# Minibinder edits against a Curtobacterium HNH nuclease domain-containing protein

Target sequence: MLRRAENVTMRHRVNLFTRRGRVELTVGRSTYYVGSKVRKDELNAAFATSDRNPVKVGRVKERQYWWFRGRWFWDNDNLLPEQAFALLDTRDRRQASTIARAHTIANSPSQPVQYRRGAIPREVKELVWARDGGRCGTCGSISELQFDHIIPVSRGGSSEPENLQVLCGPCNRRKGVAVG

Starting minibinder, 94 residues: MRLTADEAMERVALRLSERFGLTPDPYWLYLSSGSVYYVYIFARDDKTLVLFGRQGSRTVDLFRRRRDEPPSRERFRRADVDDIYDVAVAFLSS

Structure prediction before any mutation:
């Protein structure tokens, strides 16, 4: 079967001089080294063309993991890249057709638009924590630390790393929701 | 010369590594959201310098941290190698 993979991230730690490194694939709570060392530019090029060429990142146990059009997938059928493309592209085309029909239905009777609420993914929290050095971005305190949206979610702020900081409780309370 | 954030950060990292004898831990983080980030971390004495960028951007964020002090951020909107390098050198040499 071919399924969307949830809770998957990839880290490519690269030697600055050889420009090679192994890929780390995190699935849920477990991290695996997958494949041999690859060059940074080879991996970047593969990902840049992934809209037509699903990238097989590696295998974890019985599952092959794929990157395709900004999303993760797995299969347990040992698919070839062209087979993976055929299935994934068909899935995307079918989904696009379903969305088009849903828009037609929604235009007849009105439906409320729900604002997305952004939970902060674990991997984003880990990146922001390492970036900020485990200290409040305003006062440097190590106590009562919280992750804070620079632009609040209620005002359309994302949960991407560039919109996040670490603040202590007091500094976060002083900032408030409306002011960064 | 018009560089992406990734290209500029790599050039800065190579120059800093040579000048200070440092071995940074660069990595690329591919999020489940589809976003890709570039991270370089340089540690020297009580100082930590972080270069941070996003795929598809020319913006480089530079974070400076000393032990027991709050971090500071400086943003370079045009990925200017010489400007980033000079700020990094001034901090790591301080």

In the starting complex, binder strand 1 paired with the target backbone at M10, H12 and V14. Binder helix 1 covered target L16 and F17 and formed salt bridges with target R19 and K40. Further along, the binder's sheet lay against target L127, R131 and the E160 to E162 loop. All structures and outcomes here were computed predictions, not laboratory measurements. Each round edited the current lead, meaning the best binder up to that point.

Round 1. E10Q was combined with two other edits, giving E10->Q, S32->L and F63->W, and the result was predicted to be a worse binder. It could not be placed reliably on the target. Beforehand, helix residue E10 had formed salt bridges with target R19 and K40, loop residue S32 had grazed target V8 and W72, and F63 in strand 4 had rested on target R131. Lost charge or added bulk could have been responsible. The edits were dropped.

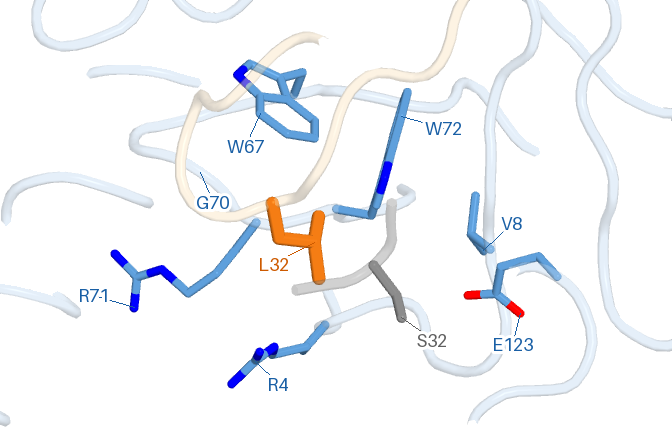
S32->L laid onto the earlier pose, with the old side chain gray, the new one orange, and target residues including V8, W72 and E123 blue. The close-ups each come from a single predicted structure, whose polar contacts are dashed; a bond that most other predictions lack is treated as absent in the text.

Round 2. The predicted outcome of Y40->F and R65->F for target engagement was an improvement. Position 40, in strand 2, only brushed target L16 with or without its hydroxyl. In strand 4, F65 kept the arginine's contact with target G133 and added target D132. Broader packing may have helped, but neither edit was tested alone. This became the current lead.

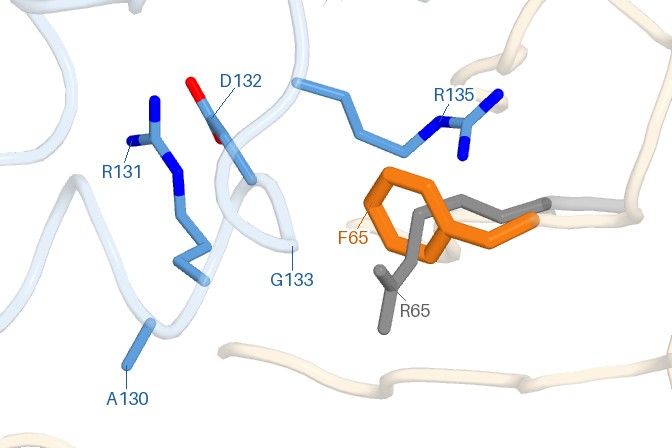
R65->F beside target A130 to G133 and R135.

Round 3. Following F63->M, F65->H and R73->L, the modelled complex was less stable. M63 lay against target R131 and D132, H65 traded the phenylalanine's packing for a hydrogen bond to target R135, and position 73 in strand 5 stayed peripheral. Elsewhere, binder L31 and S32 lost backbone hydrogen bonds to target W72 and V8, which may have outweighed the gains. The current lead stood.

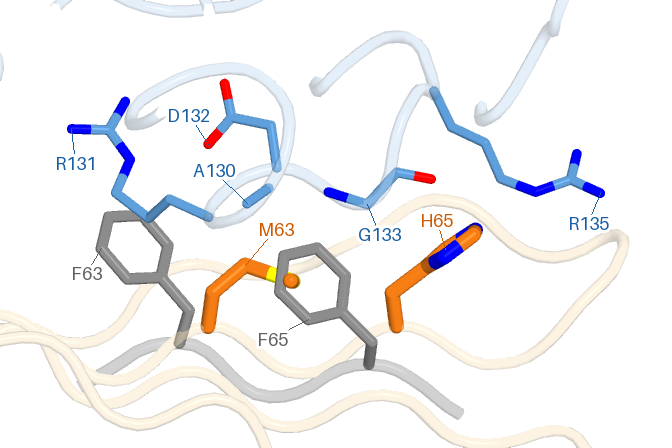
F65->H and F63->M near target R131, D132, G133 and R135.

Round 4. Relative to the current lead, V36->I weakened the predicted association. V36, in strand 2, had just reached target W67, whereas isoleucine held no consistent target contact despite being larger. The extra carbon may have fitted poorly there, and valine was kept.

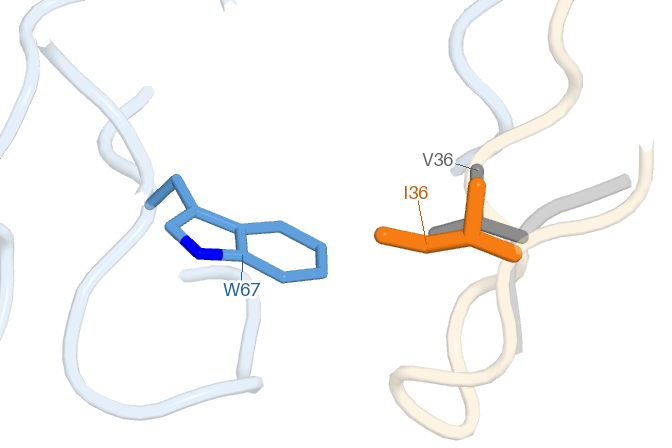
V36->I beside target W67.

Round 5. The binder was altered by D25->E and F52->R, and its predicted grip loosened. In strand 1, D25 had formed a salt bridge with target R13 that the longer glutamate did not maintain. In strand 3, F52 had packed against target L127, R131 and P161, while arginine found no lasting partner, perhaps because its charge suited that patch poorly. The binder also shifted on the target. Neither edit was kept.

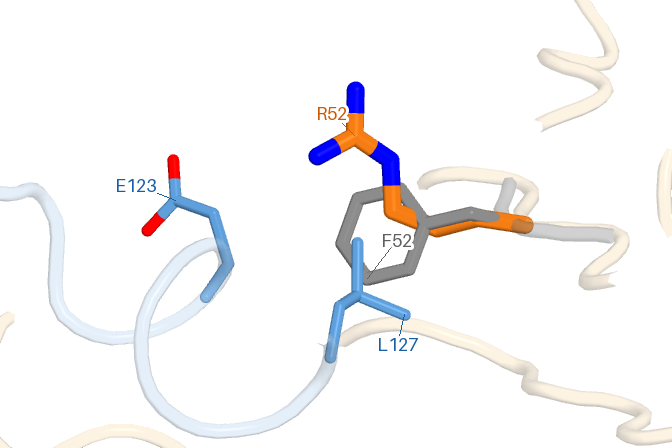
F52->R near target E123 and L127, with the old binder laid onto the new pose.

Round 6. L29->E and Y37->G gave what was predicted to be a much worse binder, with no dependable placement. L29, in strand 1, had lain against target R11 and L127. Y37, in strand 2, had packed against target L127 and P161 and hydrogen-bonded to target E160 and E162. Putting a charge beside a leucine and removing the tyrosine side chain were both plausible causes. The edits were discarded.

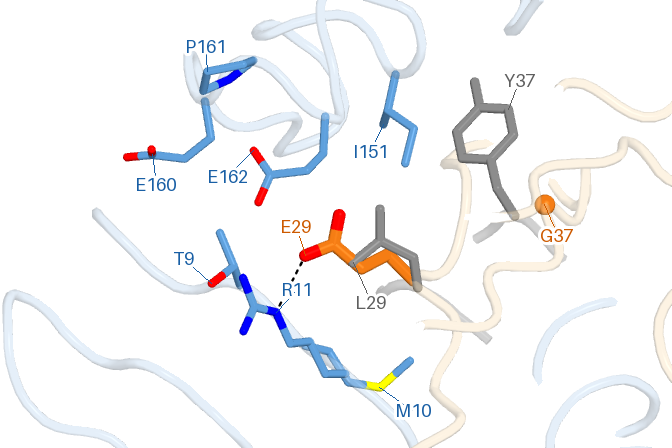
L29->E and Y37->G with target T9 to R11 and E160 to E162.

Round 7. The computed outcome of W28->I and F40->Y for engagement was a large loss. No well-defined complex emerged. W28, in strand 1, had paired with the backbone of target H12 and laid its ring against target V14 and K40. Because the starting design had accommodated Y40, loss of the broad indole was the likelier cause, though it was not isolated. The current lead stayed.

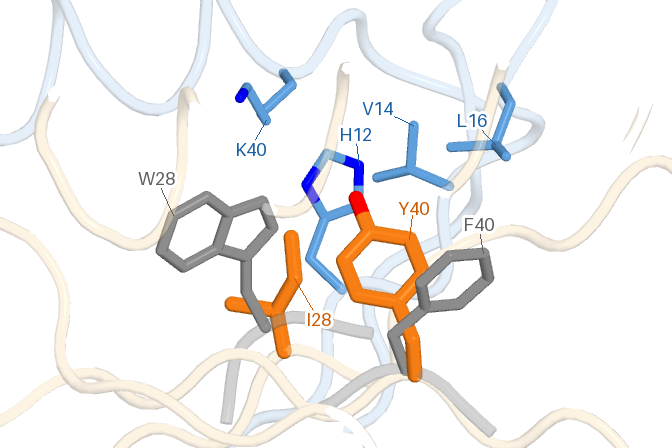
W28->I and F40->Y laid onto the earlier pose, with target H12, V14, L16 and K40.

Round 8. Following E10->K and L29->F, the complex was predicted to be far less stable, and its geometry became uncertain. Lysine put a positive charge where glutamate had paired with target R19 and K40, and phenylalanine added bulk where leucine had met target R11 and L127. This round could not separate repulsion from crowding, and both edits were dropped.

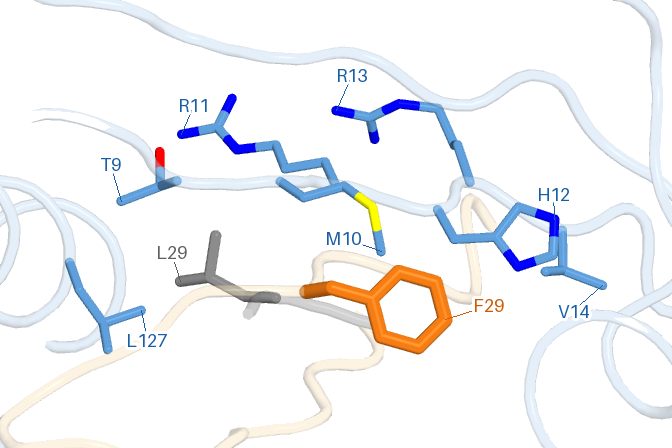
L29->F laid onto the earlier pose, with target T9 to V14 and L127.

Round 9. Relative to the current lead, P26->V greatly strengthened the predicted association. Both residues paired with the backbone of target V14. Valine, unlike proline, has a backbone NH and favors extended strands, so it probably made strand 1 a better pairing partner. Along that strand, L29 gained contact with target T9 and Y30 a hydrogen bond to target K40. The edit was carried forward.

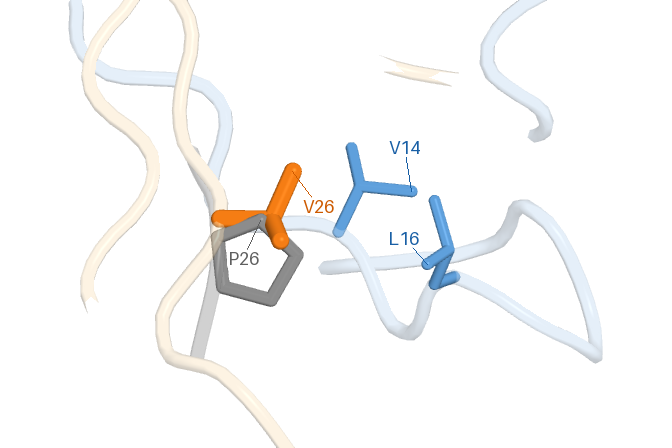
P26->V beside target V14 and L16.

Round 10. The binder was altered by D6->E, Y27->E and F65->R, and its modelled grip stayed about as it was. In strand 1, E27 kept the tyrosine's packing against target R11 and R13 and added salt bridges to both. E6, in the helix, only skimmed target K40 and N44, while R65 hydrogen-bonded to the backbone of target R131. The cost of stripping water from charged groups may have offset the new bonds. The current lead was retained.

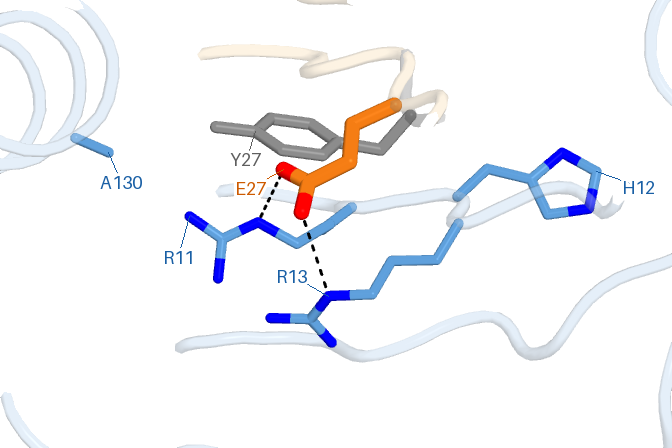
Y27->E with target R11, H12, R13 and A130.

Round 11. Y30->A, F52->L and F65->R gave a design expected to bind better. In strand 1, A30 gave up the tyrosine's contacts with target F47 and K40, kept those with target M10 and W67, and gained a backbone hydrogen bond to target W72. L52 touched target L127 more lightly than phenylalanine had, and R65 hydrogen-bonded to the backbone of target A130. Smaller side chains may have let the sheet settle, but no single edit could be credited. All three entered the current lead.

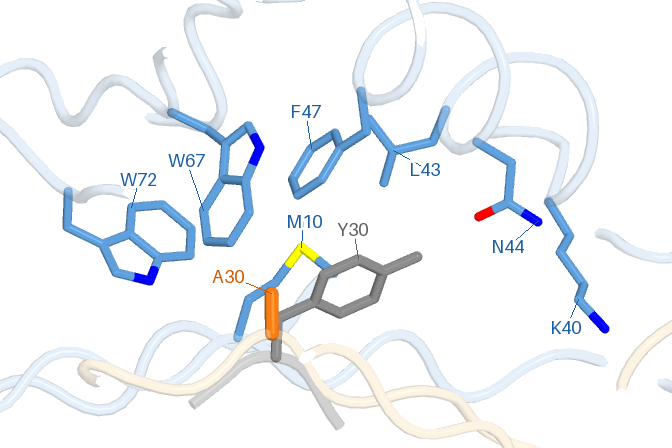
Y30->A among target M10, K40, F47, W67 and W72.

Round 12. The predicted outcome of L29->F alone was a large loss of engagement. The ring stayed against target R11 and met target L127 instead of E123. Meanwhile binder L31 left target V124, and binder S33 and S35 lost their hydrogen bonds to target E160. The bulkier residue seemed to disturb the end of strand 1 and the turn beyond it. Leucine stayed.

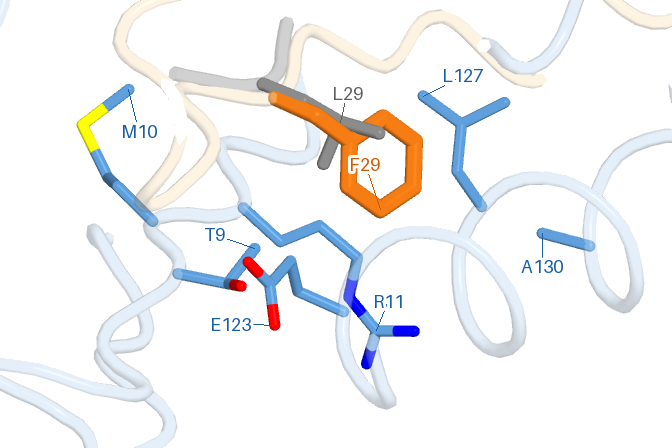
L29->F near target R11, E123 and L127.

Round 13. Following A30->V, L31->H and V50->L, the computed complex was much less stable. V30 reached target F47, and L50 in strand 3 packed more fully against target L127, A130 and R131. H31, however, lay against target E160, having lost the leucine's packing with target V124 and its backbone hydrogen bond to target W72. That polar replacement may have done the damage, though crowding from the other edits was also possible. None was kept.

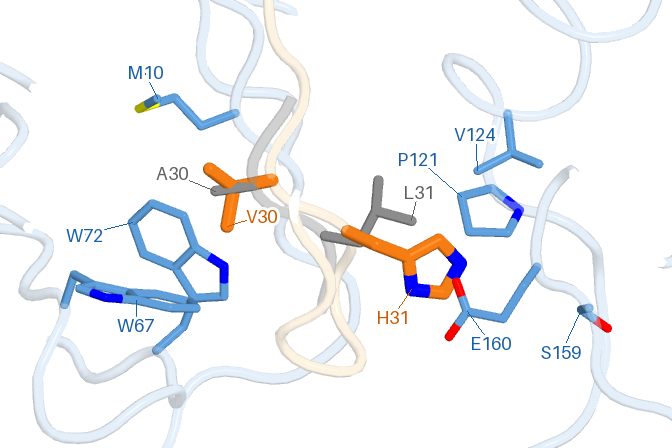
A30->V and L31->H with target M10, W67, W72, V124 and E160.

Round 14. Relative to the current lead, V26->P, L29->Y and I41->T sharply weakened the predicted association, leaving no trustworthy binding mode. V26 had packed against target V14 and L16, and L29 against target R11 and E123, while I41 in strand 2 had scarcely reached target A130. Rounds 9 and 12 made both the proline and the aromatic ring likely contributors. The edits were discarded.

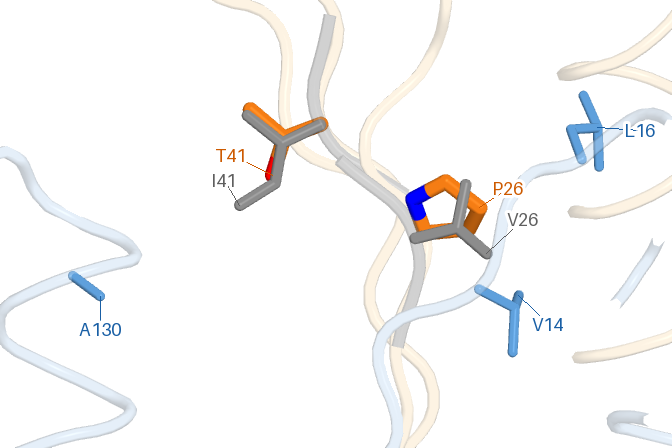
V26->P and I41->T with target V14, L16 and A130.

Round 15. The binder was altered by E10->K alone, and its predicted grip loosened greatly. E10 had formed a salt bridge with target R19, and with lysine the binder had no clear position on the target. Reversing the charge probably turned attraction into repulsion. Glutamate was kept.

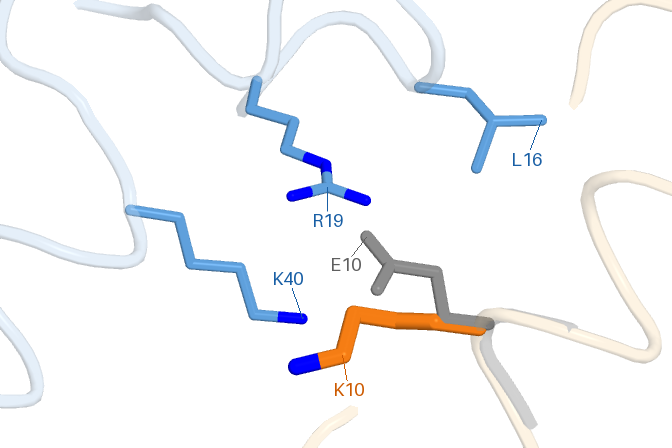
E10->K laid onto the earlier pose, with target L16, R19 and K40.

The best design overall came from round 11. It differed from the start by P26->V, Y30->A, Y40->F and F52->L, position 65 having returned to arginine. It was predicted to bind far better than the start, with a confidently modelled interface.

Final sequence: MRLTADEAMERVALRLSERFGLTPDVYWLALSSGSVYYVFIFARDDKTLVLLGRQGSRTVDLFRRRRDEPPSRERFRRADVDDIYDVAVAFLSS

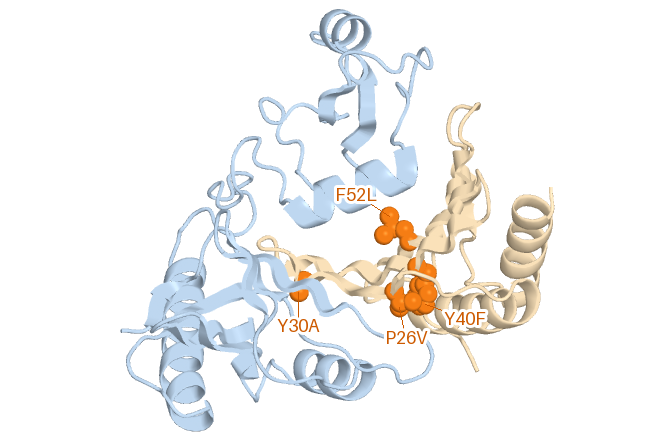
The whole final complex, with the target pale blue, the binder pale orange and side chains that differ from the start as orange spheres.

The predictions favored a binder whose strand 1 and following loop paired with the target backbone from V8 to V14. The clearest preferences were valine over proline at binder position 26, leucine over an aromatic ring at 29, and glutamate over lysine at 10, facing target R19. Valine was also preferred to isoleucine at 36, beside target W67.

Combined edits suggested, less firmly, keeping a broad aromatic at binder position 28, a small residue at 30, leucine at 31 against target V124, and tyrosine at 37 for the target's E160 to E162 loop. Position 52 appeared to suit a nonpolar residue better than arginine, while 65 accepted arginine or phenylalanine. Extra salt bridges or packing did not reliably improve predicted binding, and the edits to avoid were those likely to crowd the paired strand or to put positive charge opposite target R19.